The target was a DUF86 domain-containing protein from Thermodesulfobacterium.

Target sequence: MVYFIRARSYFKYVQDLLKDLHLYKTKPEEFRKKAREIFQTGLKALWSLSQITPPDHPPSFQEIWQKALESVDPEDQEVLLEAKKIVFSEDKEIDEVFNTLKNFSSVIQKTLKPIL

Starting antibody Fv, numbered sequentially along each chain: VH: EVQLVESGGGLVQPGGSLRLSCAASGFTSKPDITNWVRQAPGKGLEWVGEIRVLGDKSTTHYAESVKGRFTISRDDSKNSLYLQMNSLKTEDTAVYYCARIILYYDKEAGRISYLAPWGQGTTVTVSS VL: DIVMTQTPLSLSVTPGQPASISCKSSQSLLTEDGRNMLNWVLQKPGQSPQRLIYEASNRDSGVPDRFSGSGSGTDFTLKISRVEAEDVGVYYCMQVYGLVTFGQGTKLEIK

Modelled complex:
Amino acid sequence: MVYFIRARSYFKYVQDLLKDLHLYKTKPEEFRKKAREIFQTGLKALWSLSQITPPDHPPSFQEIWQKALESVDPEDQEVLLEAKKIVFSEDKEIDEVFNTLKNFSSVIQKTLKPIL
Amino acid sequence: EVQLVESGGGLVQPGGSLRLSCAASGFTSKPDITNWVRQAPGKGLEWVGEIRVLGDKSTTHYAESVKGRFTISRDDSKNSLYLQMNSLKTEDTAVYYCARIILYYDKEAGRISYLAPWGQGTTVTVSS
Amino acid sequence: DIVMTQTPLSLSVTPGQPASISCKSSQSLLTEDGRNMLNWVLQKPGQSPQRLIYEASNRDSGVPDRFSGSGSGTDFTLKISRVEAEDVGVYYCMQVYGLVTFGQGTKLEIK
Repeated sequence: MVYFIRARSYFKYVQDLLKDLHLYKTKPEEFRKKAREIFQTGLKALWSLSQITPPDHPPSFQEIWQKALESVDPEDQEVLLEAKKIVFSEDKEIDEVFNTLKNFSSVIQKTLKPIL
Repeated sequence: EVQLVESGGGLVQPGGSLRLSCAASGFTSKPDITNWVRQAPGKGLEWVGEIRVLGDKSTTHYAESVKGRFTISRDDSKNSLYLQMNSLKTEDTAVYYCARIILYYDKEAGRISYLAPWGQGTTVTVSS
Repeated sequence: DIVMTQTPLSLSVTPGQPASISCKSSQSLLTEDGRNMLNWVLQKPGQSPQRLIYEASNRDSGVPDRFSGSGSGTDFTLKISRVEAEDVGVYYCMQVYGLVTFGQGTKLEIK
């Protein structure tokens, strides 16, 4: 059961961070740091759905990423791929990053809806 | 009300195969974790494996004693879960139970709650 | 795997006397939302297992109030304040935190 509780908890934290992200629009470096935190936390929410307790080893980013991709509908994988590209780009507009994270959050919400 | 009915048990020779079913009455489409649990004669309860279901996605995990021989699957059109048992051994002789953890959101408590029904069991005997 | 250690493994009780069963887990069963994922299950002779206590301390519907559960984290206790003849069977602690595991069972008999 802990896996679903953790997934829900990670997603609530994503929602809280995203709700406050507009407060950092005048601080580009802090904004981008928070954007990456939202993305990484969202991946952990999705990754939790397939985990055992305790995990066999500390997960790498690639392991978290692969499990997150597998947890969403195939049609929604593009949203995760786009979010990964945009969030780590230094030259994307803040509004574009923000909109990308809204779409990313919506895919997570869709995937977790039965436990929200 | 959710009721679970196991079926498919019987007498089989070592090396044989058998498929157990776990059917739910009063089904809901809520997320669940279904466990297969067995009890050898005169012994305690032993976990066999799980299928963890959220929406149309599922994952499975198995005890080391059955990994590679047993497979858990589901058939959404029949509201049923299956335990496919291959390469059976005499030590697999047991009563097999399905035990589900059916999750739902409890609005009054503000948190996830669960139902945990058990089936009545089906007997598997592996003997020459 | 989360190892569940149950003591005693056998218990013989005079009717009307109390009984106490201990269960210890190899790791904490306490979730981030403050719940202990520990159930107590009774298997009466010739029957399938059935849940008595969920989340360490909550009685299931129809379970008499002489049954009580307590504990948190790694240490849990099931108590029967006054044992009756219908209470005979094997009691298991069952963790549902991770991949399900069971204690060895405690056989309760009337003396």

Every structure and binding outcome here was computed, and none was measured.

The first trial put lysine in place of heavy-chain Leu54 and arginine in place of light-chain Glu32. By the model, the variant was far less likely to bind, and the starting design remained the parent sequence, the best so far and the basis for further swaps. Leu54 had rested against the target's Phe4, Leu49 and Pro114, while Glu32 had formed a salt bridge with target Arg6. The variant could not be placed reliably on the target. A charge in a hydrophobic patch and repulsion between two arginines were both plausible causes.

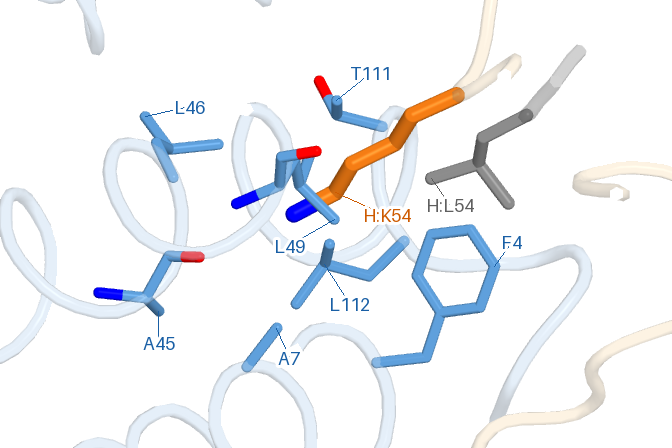
Lysine in place of heavy-chain Leu54 is overlaid on the parent's pose near target Phe4, Leu49 and Leu112, with the old side chain gray, the new one orange and target residues blue. Only one of the repeated predictions is pictured each time, with dashes for its possible hydrogen bonds; the text counts only contacts that most of the models share.

The second trial, phenylalanine in place of light-chain Met37, gave what was expected to be a weaker binder, and the swap was dropped. The methionine had lain against target Met1. A rigid ring may have fitted these surroundings less easily than a flexible chain, but there was no dependable model of the complex to confirm this.

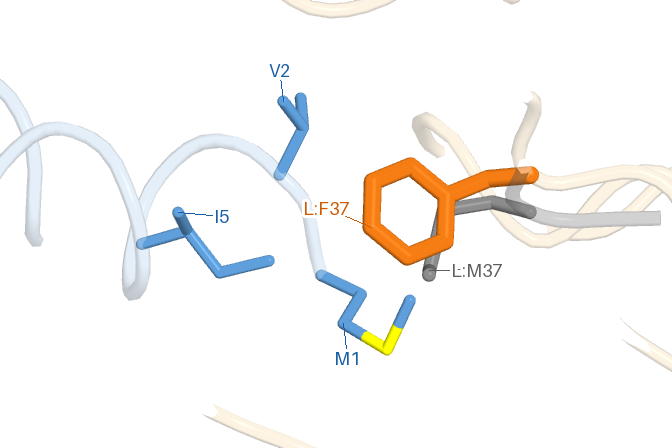
Phenylalanine in place of light-chain Met37 is shown with target Met1, Val2 and Ile5.

The third trial combined alanine in place of heavy-chain Val53 with lysine in place of heavy-chain Tyr114. The pair was predicted to hurt badly and was discarded. Val53 had only grazed target Phe4, whereas Tyr114 had packed against target Met1. The variant's position on the target was uncertain. Trading an aromatic neighbor of Met1 for a charged one seemed the likelier cause, although the alanine could also have contributed.

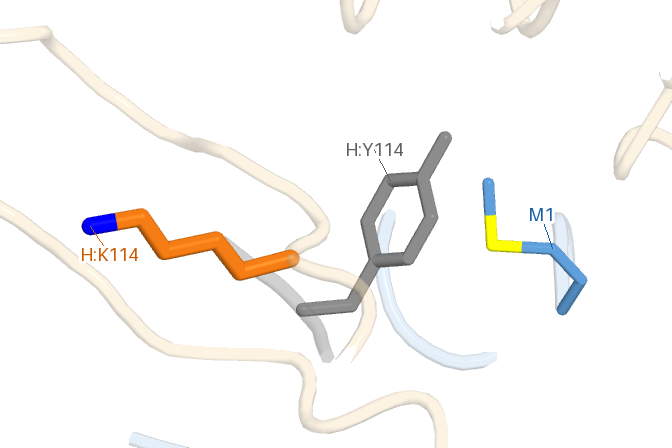
Lysine in place of heavy-chain Tyr114 is shown beside target Met1.

In the fourth trial, the heavy chain received tyrosine in place of Asp32 and leucine in place of Ile112. This variant was expected to be a stronger binder and became the parent sequence. Neither residue at position 32 made a consistent contact with the target. At position 112, isoleucine had met only target Arg8, while leucine also reached Phe4 and Ile115. Meanwhile, heavy-chain Ile33 lost its contact with target Met1, and heavy-chain Leu54 its contact with Phe4. Moving the branch point farther from the backbone may have let residue 112 cover more hydrophobic surface, though an indirect effect of the tyrosine could not be excluded.

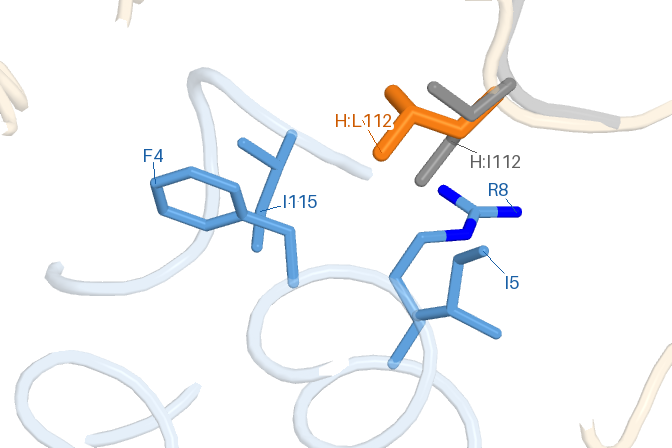
Leucine in place of heavy-chain Ile112 is shown among target Phe4, Ile5, Arg8 and Ile115.

The fifth trial introduced tyrosine in place of heavy-chain Leu103 and valine in place of light-chain Gly98. The model rated binding much less likely, so neither was kept. Leu103 had sat against target Met1 and Phe4, and the backbone of Gly98 had hydrogen-bonded to target Tyr3. No trustworthy arrangement of the new complex emerged. Both swaps added bulk near the target's N-terminus, which suggested crowding.

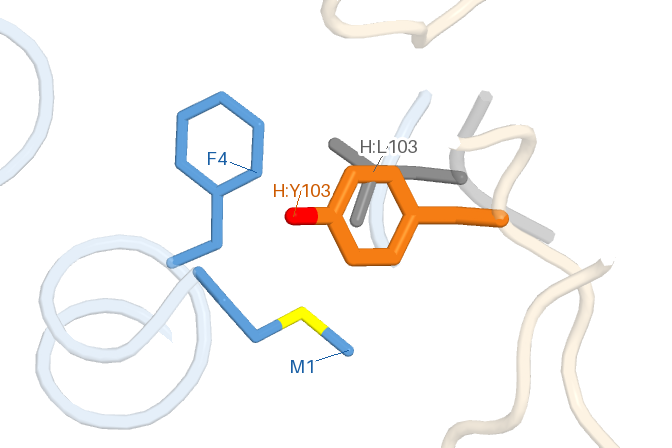
Tyrosine in place of heavy-chain Leu103 is shown with target Met1 and Phe4.

Alanine in place of heavy-chain Pro31, the sixth trial, was expected to help and entered the parent sequence. Proline had touched target Pro114 and Ile115, and alanine kept only Pro114. Nearby heavy-chain residues gained, however: Lys30 now met Pro114, and Leu54 reached Ile115. The smaller, less constrained residue probably let the surrounding loops settle against the target's C-terminal end, so that a contact lost at one position was repaid at others.

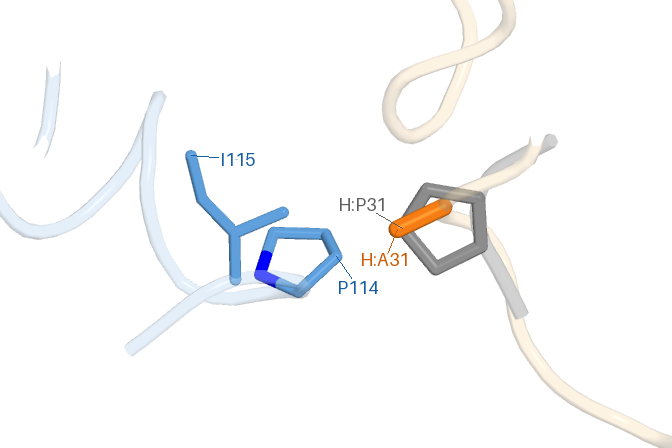
Alanine in place of heavy-chain Pro31 is shown beside target Pro114 and Ile115.

The seventh trial put phenylalanine in place of heavy-chain Ala31. The result was expected to be a much weaker binder, and alanine stayed. The ring contacted both Pro114 and Ile115 of the target, while heavy-chain Leu103 gained Ile115 and heavy-chain Leu112 gained target Ile5. But heavy-chain Leu54 lost Pro114 and Ile115, and heavy-chain Arg52 no longer packed against target Tyr3. The ring apparently competed with Leu54 for the same surface, as proline may have done more mildly.

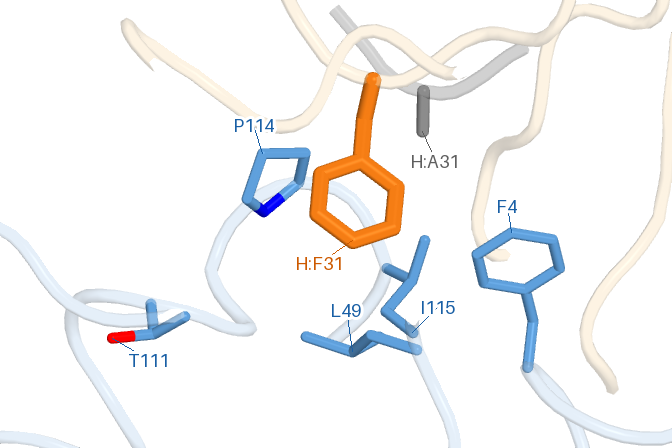
Phenylalanine in place of heavy-chain Ala31 is shown with target Phe4, Leu49, Pro114 and Ile115.

The eighth trial paired alanine in place of heavy-chain Leu54 with tyrosine in place of light-chain Glu32. Binding became far less likely, by the model, and the parent sequence stood. Leu54 had covered target Leu49, Leu112, Pro114 and Ile115, and Glu32 had paired with target Arg6. The new contacts could not be established. Alanine was presumably too short to fill the hydrophobic patch, and tyrosine could not supply a salt bridge.

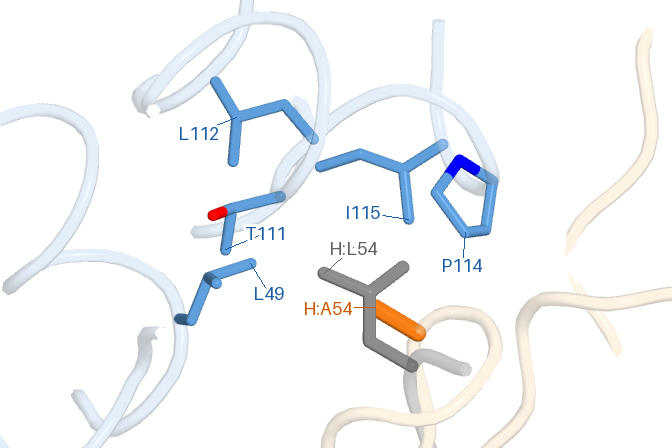
Alanine in place of heavy-chain Leu54 is shown among target Leu49, Leu112, Pro114 and Ile115.

In the ninth trial, the light chain took isoleucine in place of Asp33 and leucine in place of Gly98. These swaps were expected to hurt and were set aside. Ile33 touched target Ile5 just as aspartate had. Gly98 had lightly brushed target Met1 and Tyr3, whereas leucine leaned on Ile52, Thr53 and Pro54. Light-chain Val96 and Tyr97 lost their backbone hydrogen bonds to Met1, and light-chain Thr31 lost Ile5. As with valine earlier, a side chain at position 98 may have disturbed the loop holding the target's N-terminus.

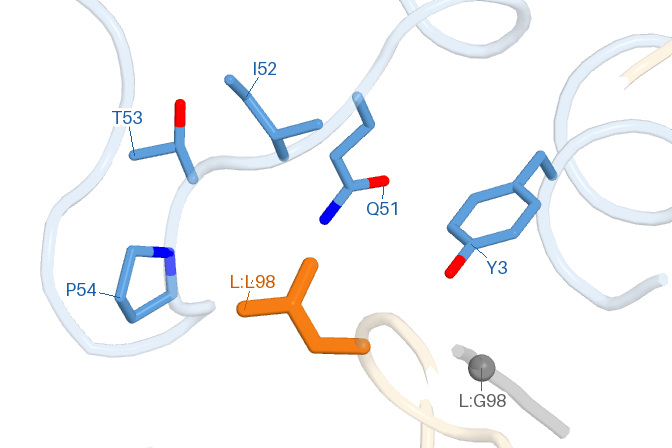
Leucine in place of light-chain Gly98 is shown with target Tyr3, Ile52, Thr53 and Pro54.

The tenth trial used leucine in place of light-chain Thr31 and phenylalanine in place of light-chain Met37. The model found this variant more likely to bind, and both swaps joined the parent sequence. Threonine had touched only target Ile5, while leucine spanned Val2, Ile5 and Arg6. Phenylalanine kept the contact with target Met1 and added Val2 and Ile5. Light-chain Glu32 stopped packing against Arg6 but retained its salt bridge. In the heavy chain, Leu54 regained target Phe4, and Lys57 formed a salt bridge with target Asp73.

The same phenylalanine had been unfavorable alone in the second trial. Leu31 may have complemented it to make a continuous hydrophobic surface around target Val2 and Ile5. However, leucine was never tested alone, and the heavy chain had also changed in between.

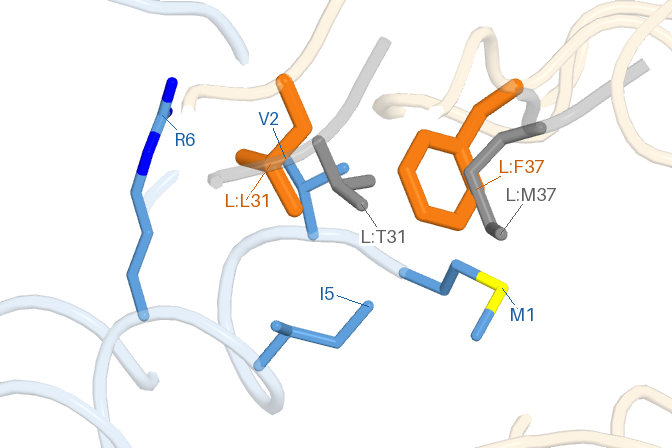
Leucine in place of light-chain Thr31 and phenylalanine in place of light-chain Met37 are shown with target Met1, Val2, Ile5 and Arg6.

The eleventh trial, tryptophan in place of light-chain Tyr97 with threonine in place of light-chain Leu99, left predicted binding about the same and was not adopted. Tryptophan preserved the backbone hydrogen bonds to target Met1 and Val2, exchanged a hydrogen bond to Arg6 for packing, and added Thr53. Threonine replaced packing against target Ile52 with a backbone hydrogen bond. Light-chain Ile2 and Gln27 gained target Pro54, but heavy-chain Arg52 lost its hydrogen bond to target Tyr3, and heavy-chain Leu103 lost Met1. Gains and losses seemed to cancel.

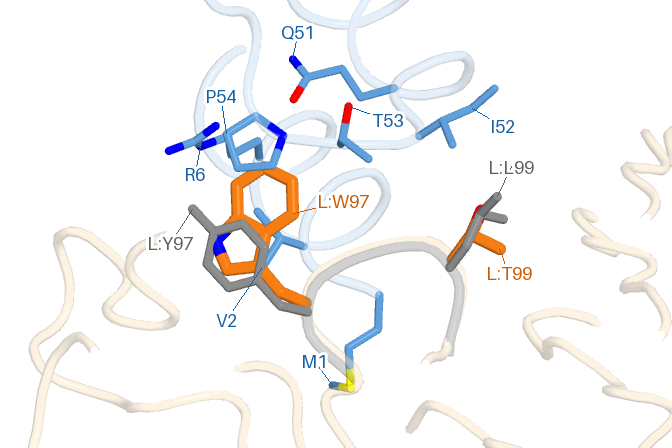
Tryptophan in place of light-chain Tyr97 and threonine in place of light-chain Leu99 are shown with target Val2, Arg6, Ile52 and Pro54.

The twelfth trial put isoleucine in place of light-chain Leu31 and aspartate in place of light-chain Glu32. The variant was expected to be a weaker binder and was dropped. Where leucine had covered target Val2, Ile5 and Arg6, isoleucine merely skimmed Val2 and Ile5. Aspartate, one methylene shorter than glutamate, lost the salt bridge to Arg6. Both swaps preserved chemical character, so shape and reach were the probable issue.

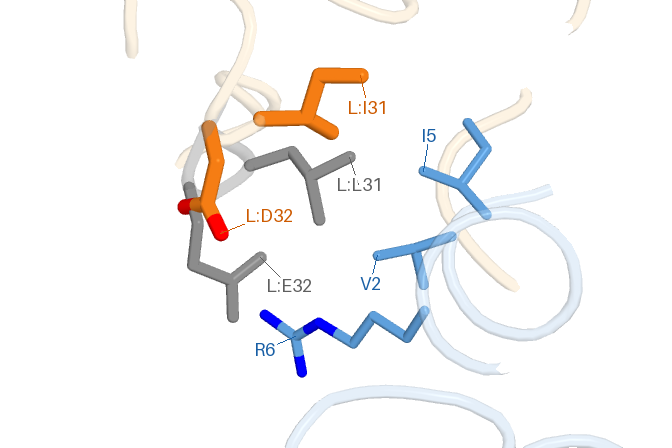
Isoleucine in place of light-chain Leu31 and aspartate in place of light-chain Glu32 are shown with target Val2, Ile5 and Arg6.

Isoleucine in place of light-chain Gln27, the thirteenth trial, was expected to make little difference, and glutamine was retained. Both residues made only glancing contact with target Pro54, suggesting a position too peripheral for extra hydrophobicity to matter.

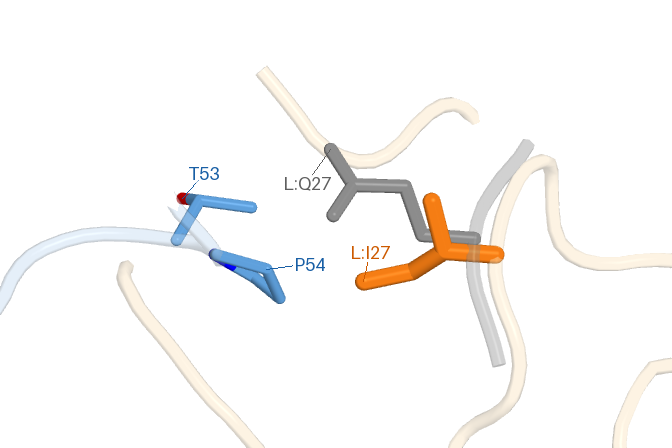
Isoleucine in place of light-chain Gln27 is shown near target Thr53 and Pro54.

The fourteenth trial combined valine in place of heavy-chain Lys30 with phenylalanine in place of light-chain Asp33. Together they were expected to hurt, and neither was carried forward. Valine kept lysine's contact with target Pro114. Aspartate had been at the fringe of target Ile5, and phenylalanine found no stable partner. The hydrogen bond from heavy-chain Arg52 to target Tyr3 disappeared, as did the salt bridge from light-chain Glu32 to target Arg6 and the contact of light-chain Phe37 with target Val2. The new ring may have unsettled its own loop without offering anything in return.

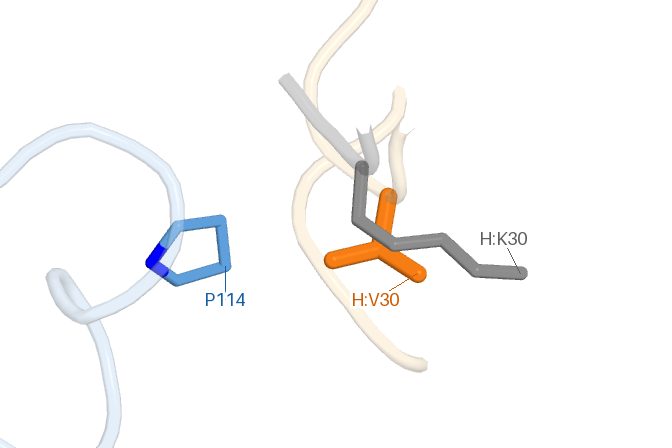
Valine in place of heavy-chain Lys30 is shown beside target Pro114.

In the fifteenth trial, the heavy chain carried valine in place of Ile33 and lysine in place of Arg52. By the model it was less likely to bind, leaving the parent sequence unchanged. Ile33 had touched target Met1, Tyr3 and Phe4, but the shorter valine held none of them. Lysine kept arginine's hydrogen bonds to the backbone of target Leu49 and Gln51 and touched Phe4, yet lost both packing and hydrogen bonding with Tyr3. Heavy-chain Leu54 also lost target Phe4 and Leu112. New light-chain contacts, from Gln27 to target Pro54 and Leu99 to target Ile52, apparently could not offset the looser fit around Tyr3 and Phe4.

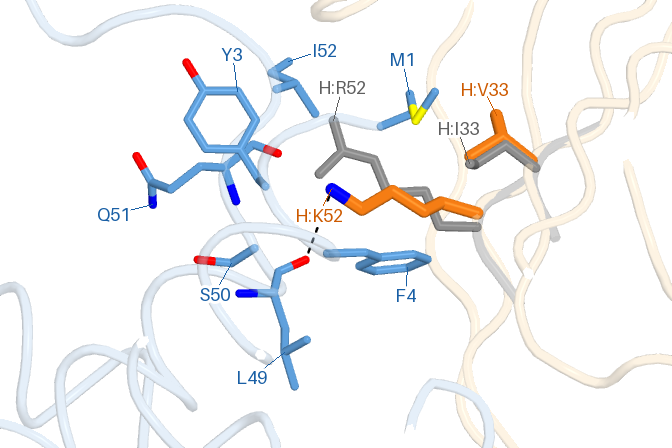
Lysine in place of heavy-chain Arg52 and valine in place of heavy-chain Ile33 are shown with target Met1, Tyr3, Phe4, Leu49 and Gln51.

The sixteenth trial introduced isoleucine in place of heavy-chain Leu103 and glycine in place of light-chain Leu99. The prediction was for a weaker binder, and both were discarded. Isoleucine still met target Met1 and Phe4, but glycine gave up most of leucine's contact with target Ile52. Target Tyr3 also lost its contacts with heavy-chain Ile33 and Arg52. Removing the Leu99 side chain may have loosened this region, although the altered branching at position 103 could have shared the blame.

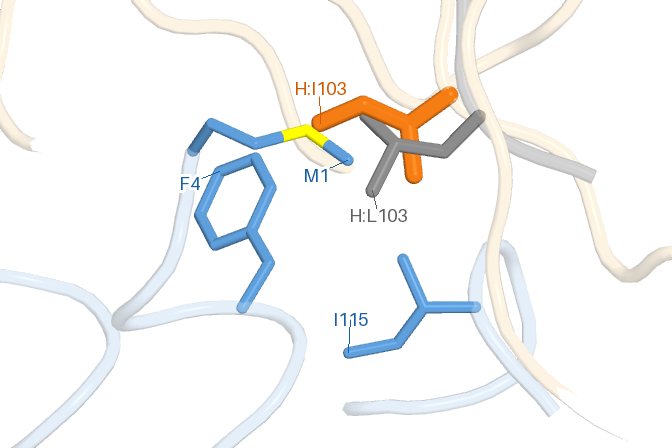
Isoleucine in place of heavy-chain Leu103 is shown with target Met1, Phe4 and Ile115.

The seventeenth trial put threonine in place of heavy-chain Leu54 and histidine in place of heavy-chain Lys57. The pair was expected to hurt severely and was not kept. Leucine had nestled among target Phe4, Leu49, Leu112, Pro114 and Ile115, a patch that threonine scarcely reached. Lysine had run along target Ser71, Val72 and Asp73, with a hydrogen bond to the Val72 backbone and a salt bridge to Asp73, whereas histidine touched only Ser71. Heavy-chain Arg52 also lost its hydrogen bond to target Tyr3. Losing hydrophobic burial and a charge pair together probably explained the large decline.

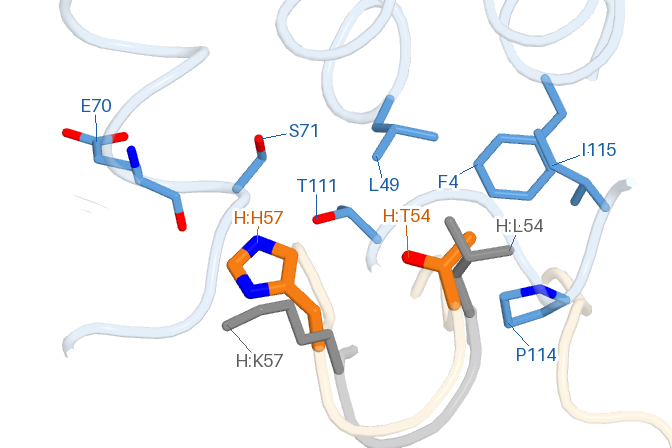
Threonine in place of heavy-chain Leu54 and histidine in place of heavy-chain Lys57 are shown with target Phe4, Leu49, Ser71 and Pro114.

The best design overall came from the tenth trial and was expected to be a far stronger binder than the start, with a confidently predicted interface. It carried heavy-chain Ala31, Tyr32 and Leu112 and light-chain Leu31 and Phe37.

Final sequence: VH: EVQLVESGGGLVQPGGSLRLSCAASGFTSKAYITNWVRQAPGKGLEWVGEIRVLGDKSTTHYAESVKGRFTISRDDSKNSLYLQMNSLKTEDTAVYYCARIILYYDKEAGRLSYLAPWGQGTTVTVSS VL: DIVMTQTPLSLSVTPGQPASISCKSSQSLLLEDGRNFLNWVLQKPGQSPQRLIYEASNRDSGVPDRFSGSGSGTDFTLKISRVEAEDVGVYYCMQVYGLVTFGQGTKLEIK

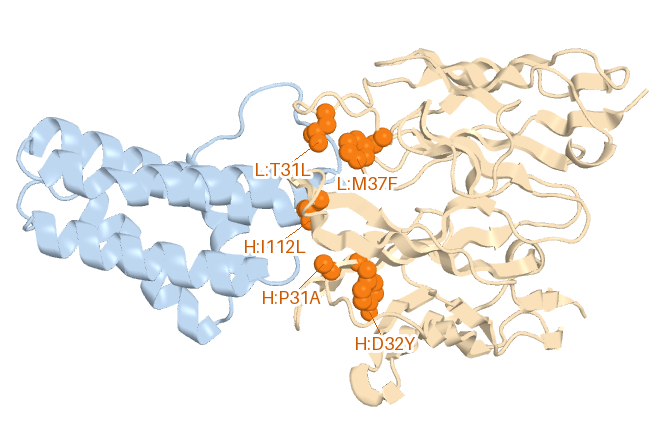
The whole final complex is shown with the target pale blue, the binder pale orange and side chains that differ from the start as orange spheres.

The predictions favored a binder that enclosed the target's N-terminal residues in well-fitted hydrophobic side chains: heavy-chain Ile33, Leu103, Leu112 and Tyr114, and light-chain Leu31 together with Phe37. Light-chain Val96 and Tyr97 added backbone hydrogen bonds, and light-chain Leu99 covered target Ile52. The patch around target Leu49, Pro114 and Ile115 was best served by leucine at heavy-chain position 54, with a small residue at heavy-chain position 31 leaving it room. The favored polar contacts came from long charged side chains: heavy-chain Arg52 to target Tyr3 and nearby backbone, heavy-chain Lys57 to target Asp73, and light-chain Glu32 to target Arg6.

The clearest thing to avoid was bulk at heavy-chain position 31. Paired swaps also argued, less directly, against a small or polar residue at heavy-chain position 54, a larger residue in place of light-chain Gly98, a positive charge beside target Met1, and shortening or rebranching side chains that already fitted closely.